Nanobody design against a Flavobacteriaceae helix-turn-helix protein

The target, a helix-turn-helix protein from Flavobacteriaceae (possibly one domain of it): MKTDSIILLKLIGRRIKELREQKNLSQLQLANEVDLSKTHLGRIERAESNVTVESLTRIANYFEVRITYFFESEE

The starting nanobody binder, numbered sequentially along its chain: QVQLQESGGGLVQPGGSLTLSCAASGYTSGIALYGWFRQAPGKENEGVAAITVEDGRTTYADSVKGRFTISRDNAKDTVYLRMNSLKPEDTAIYYCASVDLSGWGAPISFYWGQGTQVTVSS

The two are predicted to dock like this:
């Protein structure tokens, strides 16, 4: 994985964590809702693992955001 | 599978303007979003602007809102970043990136260009 790709993985992970914390969910609670293991969700949030389109779609649907939300850069 | 090539960087005085281009080639039909990122010396890479392919929705970092405009030529697979009112703090290598969301069960694919230098100096 190229160094520049890690920036996008970090963005995805950060935006997932932000949405999860806004709803006061633990990683385990979110993982259960979107059919991931807690370990896998934790790795996604920390940008240690890529995410599949299917998994990201499930997360997007759960939070009712467009899948492209996770790639949009807003400060 | 996808290659991105940036162009249009250069040296410009404060207050000046530049337009960056990003030409996409290869298998581009699965790309859902293009973005511009930048890295200044000694700083982390940061997102600058993004545009969605399906409906042309744009987002911007607060530091560039009102000064930068991202746009896309649908016919040419080319993305642009028009930069106005440039400041010394905009000095960075600017990278084009794309996100492919077409592989349902596959990891998300990211593609990056090699970067183009923008220098804003007197």
């Amino acid at each position: 994985m190229k160094t520049d790709s890690i920036i996008l993985l970090k963005l995805i992970g950060r935006r997932i964590k932000e949405l999860r914390e806004q709803k006061n969910l633990s990683q385990l609670q979110l993982a259960n809702e979107v059919d991931l293991s807690k370990t896998h969700l934790g790795r996604i949030e920390r940008a240690e693992s890529n995410v599949t389109v299917e998994s990201l779609t499930r997360i997007a649907n759960y939070f009712e955001v467009r899948i492209t939300y996770f790639f949009e850069s807003e400060e | 599978q996808v290659q991105l090539q940036e162009s249009g960087g250069g040296l410009v005085q404060p207050g000046g303007s530049l337009t960056l281009s990003c030409a996409a080639s290869g298998y581009t039909s699965g790309i859902a979003l293009y973005g511009w990122f930048r890295q200044a010396p000694g700083k982390e890479n940061e997102g600058v602007a993004a545009i969605t392919v399906e409906d042309g929705r744009t987002t911007y970092a607060d530091s560039v809102k009102g000064r930068f405009t991202i746009s896309r030529d649908n016919a040419k697979d080319t993305v642009y970043l028009r930069m106005n009112s440039l400041k010394p703090e905009d000095t960075a290598i600017y990278y084009c990136a794309s996100v492919d969301l077409s592989g349902w069960g596959a990891p998300i694919s990211f593609y990056w260009g090699q970067g183009t230098q923008v220098t804003v100096s007197s």

All structures and binding effects here are computed rather than measured, and they may be mistaken.

Round 1. Problem: Is binding impaired by T59R+W104R+A106F? Solution: No, it is predicted to be preserved. In CDR2, R59 adds a salt bridge to target E72. In CDR3, R104 and F106 keep their backbone hydrogen bonds to target E54 and V53, but the tryptophan's packing on target E54 and T57 disappears, as does binder W112's hydrogen bond to target S5. Gains and losses may cancel. The starting design remains the incumbent, the best so far.

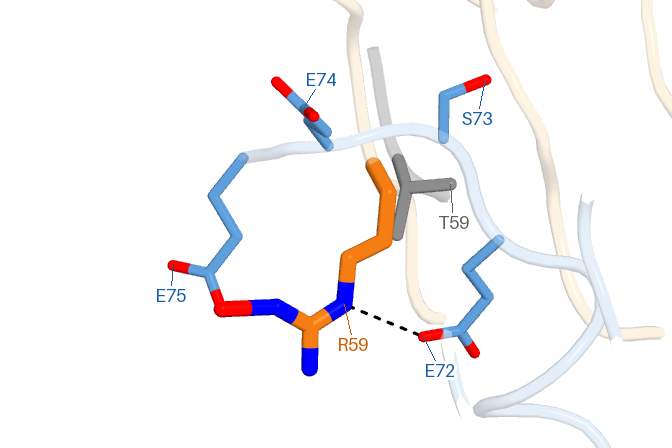
T59R beside target E72, S73, E74 and E75, with the old side chain gray, the new one orange and target residues blue. In every panel, a dashed line is a polar contact in that particular model; some don't hold up in repeat predictions, and the text doesn't count them.

Round 2. Problem: Is L101H a substitution I'd regret ordering? Solution: Probably; predicted binding gets worse. The CDR3 leucine packs against target I67 and F71, whereas the histidine variant has no reliable docked structure. A polar ring is presumably a poor match for these hydrophobic neighbours. L101 stays.

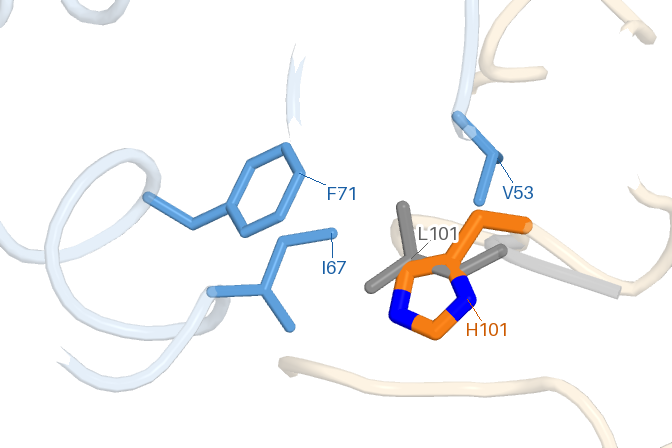
L101H with target V53, I67 and F71.

Round 3. Problem: Sort A50T into one of three bins: stronger binder, weaker binder, or no change. Solution: Stronger binder, by prediction. The CDR2 alanine makes no consistent contact, while threonine reaches target E72 and packs against it. This modest added bulk seems to fill a gap, outweighing binder W112's lost contacts with target S5. A50T joins the incumbent.

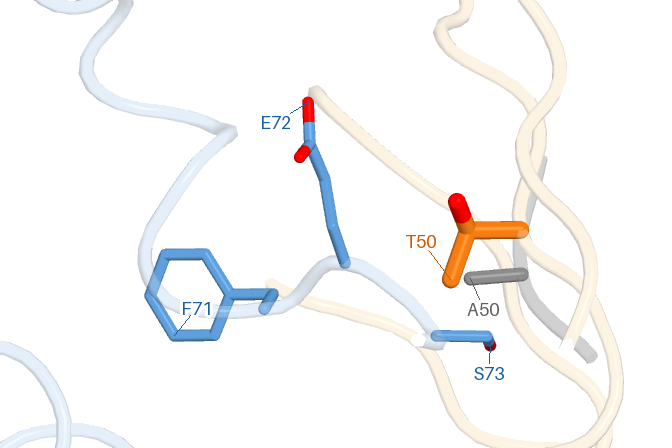
A50T with target F71, E72 and S73.

Round 4. Problem: If I introduce I108S, does binding go down? Solution: Yes, it is predicted to drop sharply. In CDR3, I108 hydrogen-bonds through its backbone to target N50 and V51 and rests its side chain on target V51, V53, L56 and F71. With serine, no dependable pose emerges, probably because a small polar group cannot cover that hydrophobic patch. The incumbent keeps I108.

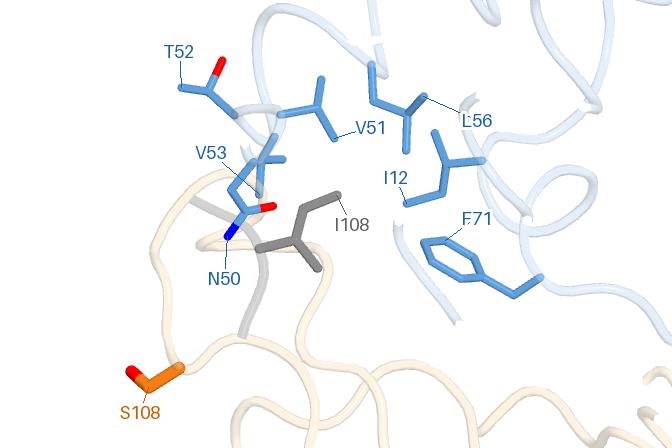
I108S laid onto the earlier design's pose, with target I12, N50, V51, T52, V53, L56 and F71.

Round 5. Problem: Would you expect T59Y+V99Y+A106I to destabilise the complex? Solution: Yes, the complex is likely much less stable. Beforehand, T59 packs on target E72 and hydrogen-bonds to the target S73 backbone, V99 meets target F71, and A106 pairs backbones with target V53. The variant cannot be placed confidently. Three larger side chains may crowd the interface, but none can be blamed individually. All are discarded.

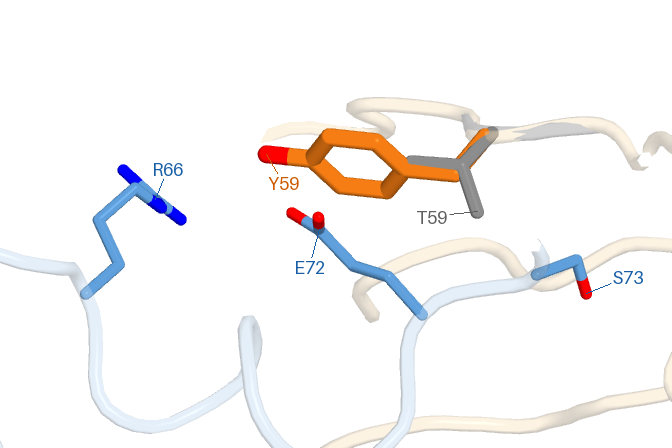
T59Y laid onto the earlier design's pose, with target R66, E72 and S73.

Round 6. Problem: How would you characterise the impact of L101R+G103S+A106V on the bound state? Solution: It is predicted to be strongly destabilised, and its geometry becomes uncertain. In the incumbent, L101 lies against target I67 and F71, G103 grazes target V53, and A106 bonds to that valine's backbone. A charge in the leucine's hydrophobic site is a plausible cause, though the other CDR3 substitutions may contribute. The incumbent stands.

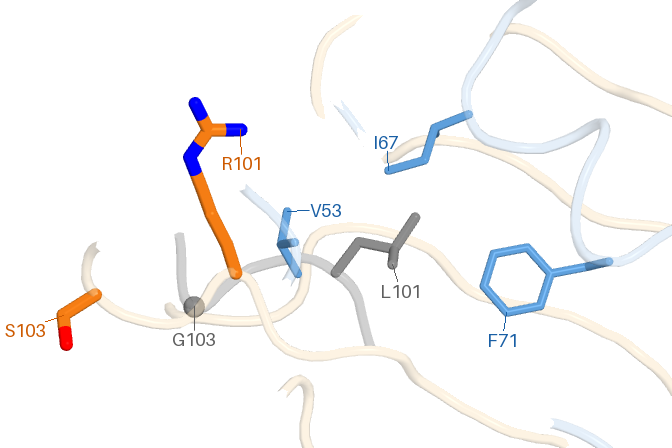
L101R+G103S with target V53, I67 and F71.

Round 7. Problem: Is binding impaired by T50Y? Solution: Yes, it is predicted to be impaired. Tyrosine keeps threonine's packing on target E72 and also reaches target F71, while binder W112 regains target S5 and loses target T3. The added contacts do not explain the decline; perhaps this CDR2 site has room for threonine but fits a ring awkwardly. T50 stays.

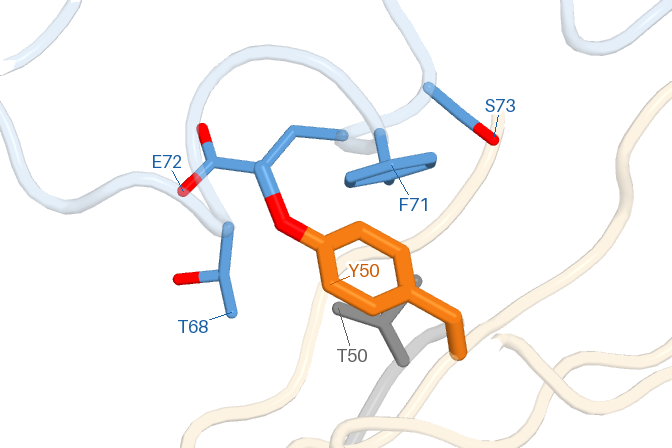
T50Y with target T68, F71, E72 and S73.

Round 8. Problem: Would I regret ordering L33H+T52R+D55N? Solution: Probably; predicted binding gets much worse, with no trustworthy pose. L33 in CDR1 normally covers target T68 and F71, while in CDR2, T52 meets target T68 and D55 forms a salt bridge with target R66. Removing an acid and adding a base near that arginine could be costly, as could replacing leucine with a polar ring. These effects cannot be separated, and nothing is kept.

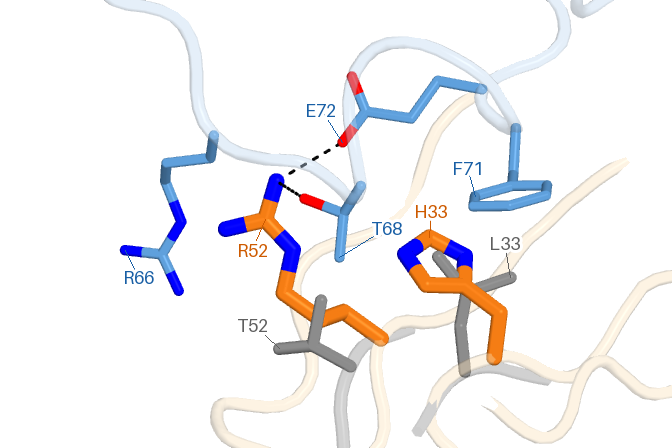
T52R+L33H with target R66, T68, F71 and E72.

Round 9. Problem: Does L101F+W104D+F110S give a stronger binder, a weaker binder, or no change? Solution: A far weaker binder is predicted, with no convincing docking. Three CDR3 contact sites change together: L101 against target I67 and F71, W104 against target E54 and T57, and F110 against target S5, L8, L9 and F71. Aspartate may repel target E54 and serine offers little hydrophobic surface, but neither effect is isolated. The incumbent is retained.

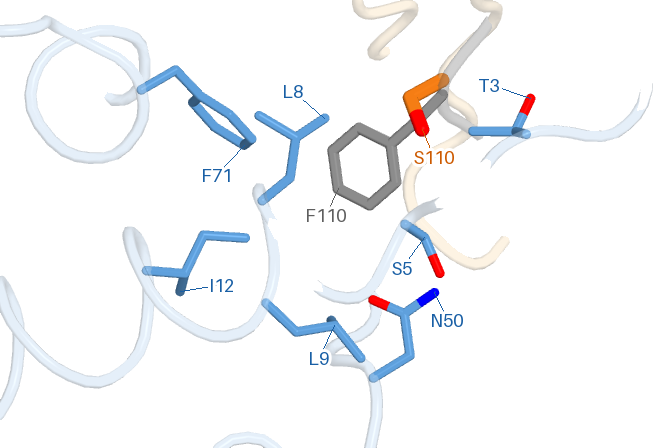
F110S with target T3, S5, L8, L9, I12, N50 and F71.

Round 10. Problem: If I introduce G103F, does binding go down? Solution: No, it is predicted to go up. Like glycine, the phenylalanine only brushes target V53, so direct contact does not explain the gain. Binder W112 recovers its packing and hydrogen bond with target S5, although that also happens with the unfavourable T50Y. Replacing a flexible glycine may steady CDR3. G103F is carried forward alongside A50T.

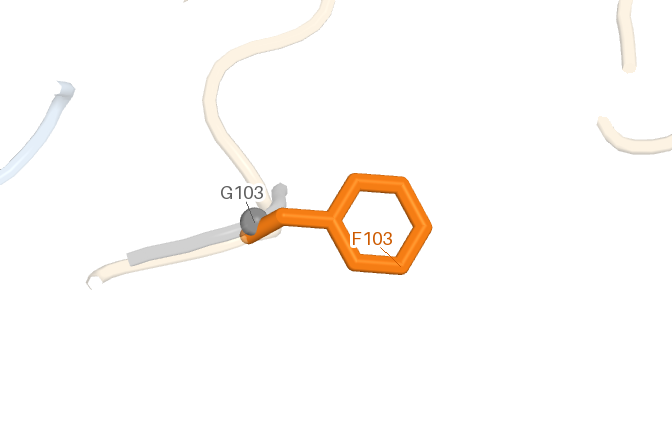
G103F, with no target residue near enough to be drawn.

Round 11. Problem: Would you expect F103Y to destabilise the complex? Solution: No, its stability likely stays about the same. Either ring makes only glancing contact with target V53, and the added hydroxyl finds no target partner, which fits a position at the interface's edge. The incumbent keeps F103.

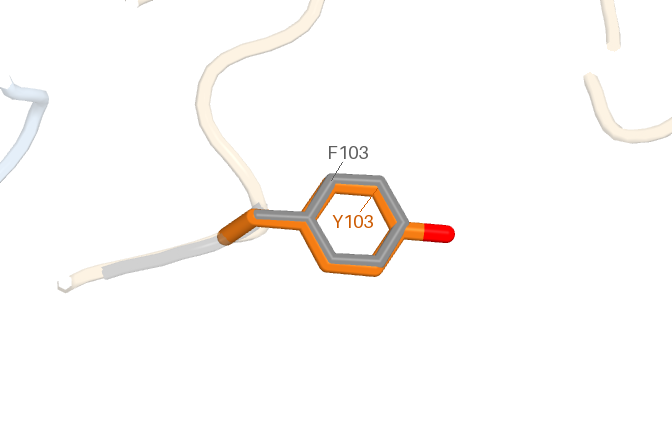
F103Y, with no target residue within drawing range.

Round 12. Problem: How does A32N affect the bound state? Solution: The modelled bound state is greatly destabilised. The CDR1 alanine's faint contact with target T68 disappears, and framework residues Y95 and W112 lose their packing on target T3. These losses seem small for such an effect; the larger, polar asparagine may disturb the loop that positions binder L33. A32 stays.

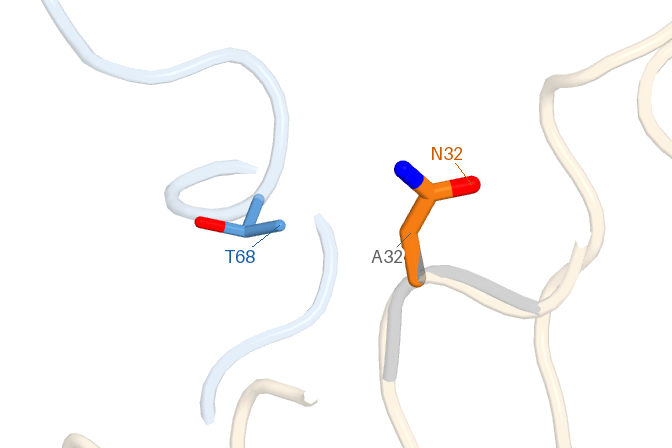
A32N with target T68.

Round 13. Problem: Is binding impaired by P107I? Solution: Yes, severely, according to the prediction. Isoleucine packs on target N50 just as proline does, but binder Y95 and W112 lose contact with target T3, and W112's hydrogen bond to target S5 breaks. Proline's rigid ring probably shapes CDR3 so that its neighbours, A106 and I108, can pair with the target backbone. P107 is retained.

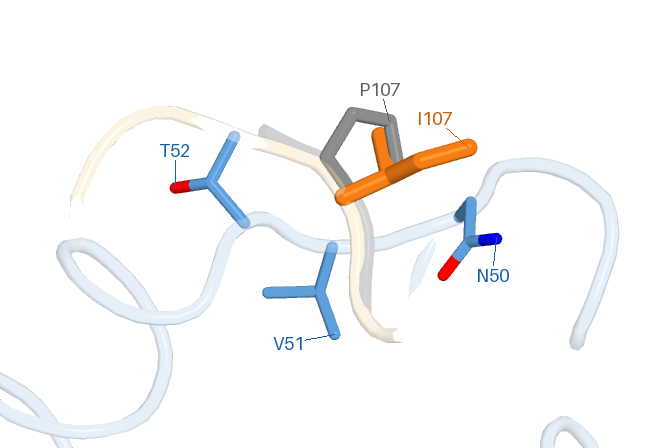
P107I with target N50, V51 and T52.

Round 14. Problem: Is I108G something I'd regret ordering? Solution: Probably; predicted binding is far worse, and no credible bound arrangement is found. Glycine could in principle keep the backbone hydrogen bonds, but has no side chain to set against target V51, V53, L56 and F71. Together with I108S, this suggests that hydrophobic bulk is needed here. The incumbent is unchanged.

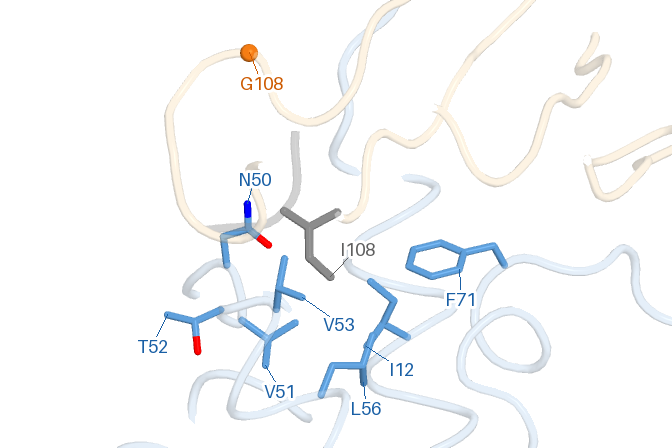
I108G laid onto the earlier design's pose, with target I12, N50, V51, T52, V53, L56 and F71.

Round 15. Problem: Which bin fits T58P+G105S+S109K: stronger, weaker, or no change? Solution: Stronger, as computed. Neither position 58 in CDR2 nor 109 in CDR3 holds a lasting target contact, before or after. S105 skims target T52, as glycine does, and now also target E54. So little new contact hardly explains the gain; reduced loop flexibility is one possibility, but no single substitution can take the credit. All three enter the incumbent.

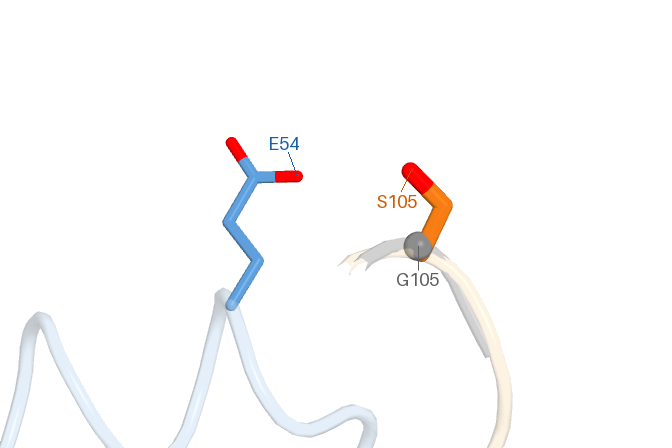
G105S with target E54.

Round 16. Problem: If I introduce T52E+L101Y+W104D, does binding go down? Solution: Yes, a steep drop is predicted, and the pose is unresolved. In the incumbent, T52 meets target T68, L101 sits against target V53, I67 and F71, and W104 packs on target V53, E54 and T57 while hydrogen-bonding to E54. Two new acids near target glutamates and a bulkier ring at 101 could each hurt, but their shares are unknown. None is adopted.

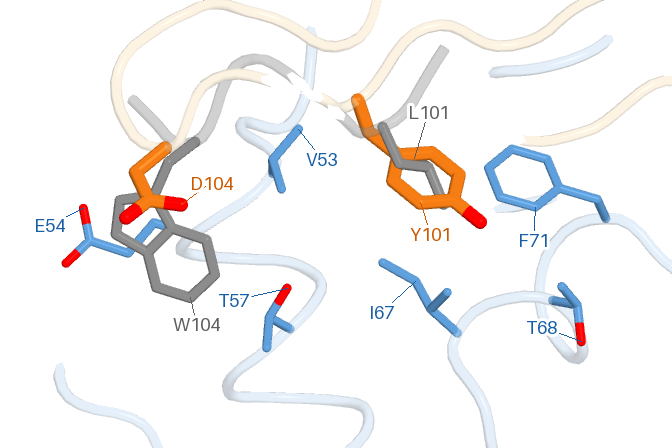
L101Y+W104D with target V53, E54, T57, I67, T68 and F71.

Round 17. Problem: Would you expect A106R to destabilise the complex? Solution: Yes, it is likely destabilised. The backbone hydrogen bond from this CDR3 position to target V53 survives, and arginine adds no contact, so the contacts leave the loss unexplained. Size alone is a doubtful reason, since phenylalanine is tolerated here within round 1's combination. A106 stays.

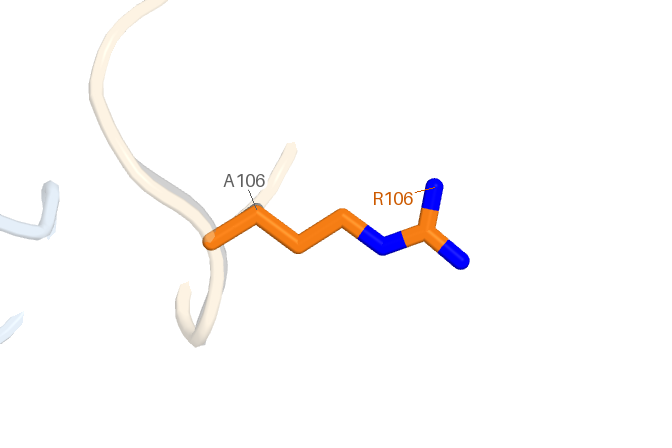
A106R, with no target residue close enough to appear.

Round 18. Problem: How would you characterise the impact of L33I+D55N+F110L on the bound state? Solution: It is predicted to be heavily destabilised. I33 preserves the packing on target T68 and F71, but neutral N55 loses the salt bridge to target R66. L110 keeps only target L8, giving up target S5, L9 and F71. Those losses at 55 and 110 are the likely causes, in unknown proportion. The incumbent stands.

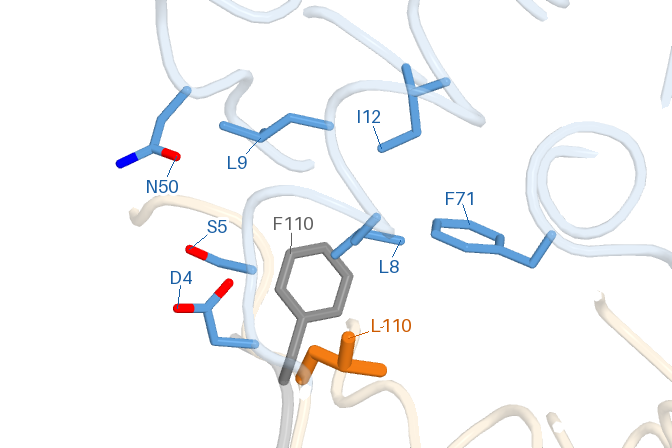
F110L with target D4, S5, L8, L9, I12, N50 and F71.

Round 19. Problem: Is binding impaired by T52L? Solution: Yes, the prediction has it impaired. Leucine replaces the CDR2 threonine against target T68, but binder L33 loses its own contact with that residue. The larger side chain may displace a neighbour instead of adding useful surface. The binder keeps T52.

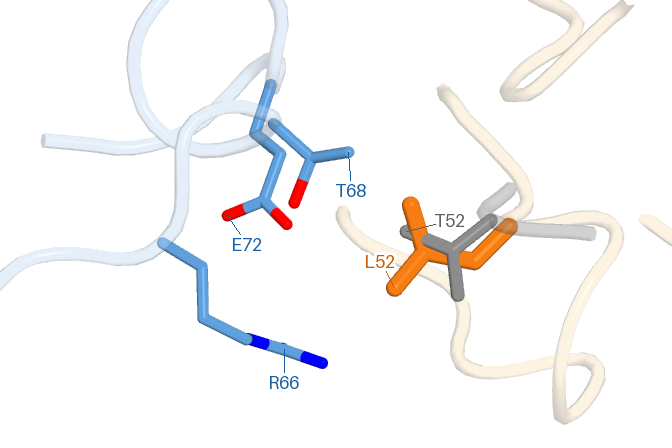
T52L with target R66, T68 and E72.

The best design overall is the round 15 incumbent, carrying A50T+T58P+G103F+G105S+S109K. It is predicted to bind far better than the start, with moderate confidence in the modelled interface.

Its sequence: QVQLQESGGGLVQPGGSLTLSCAASGYTSGIALYGWFRQAPGKENEGVATITVEDGRPTYADSVKGRFTISRDNAKDTVYLRMNSLKPEDTAIYYCASVDLSFWSAPIKFYWGQGTQVTVSS

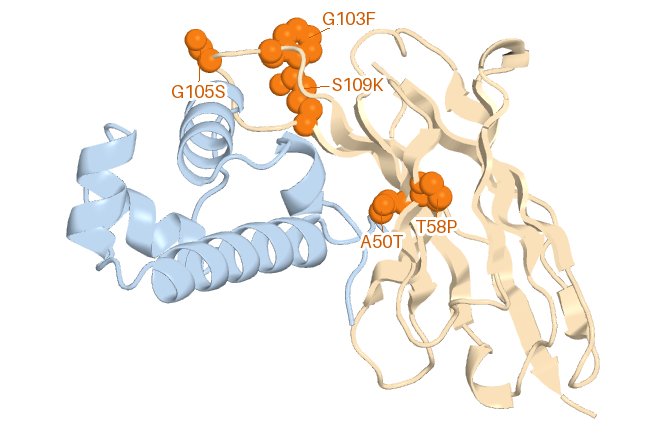
The whole final complex, with the target pale blue, the binder pale orange and side chains that differ from the start as orange spheres.

For this target, the predictions favor hydrophobic cover around its F71, supplied by binder L33, V99, L101, I108 and F110. The clearest evidence is for isoleucine at 108 and leucine at 101, each tested by single substitution; the case for an aromatic ring at 110 rests on combinations. Binder F37 and W112 extend the packing onto target I7 and L8.

Backbone hydrogen bonds from binder W104, A106 and I108 to the target's N50–E54 stretch complete the CDR3 contact, apparently supported by P107. In CDR2, the predictions favor compact threonines at 50 and 52, and the modelled interface pairs binder D55 with target R66 and binder R57 with target E72. At the edge, binder position 103 suits phenylalanine or tyrosine, while P58, S105 and K109 are supported only as a set.

The predictions argue against small residues at binder position 108, histidine at 101, asparagine at 32, arginine at 106, bulky side chains at 50 or 52, and isoleucine in place of P107. Aspartate at 104 and loss of the acid at 55 are also suspect, though neither is tested alone.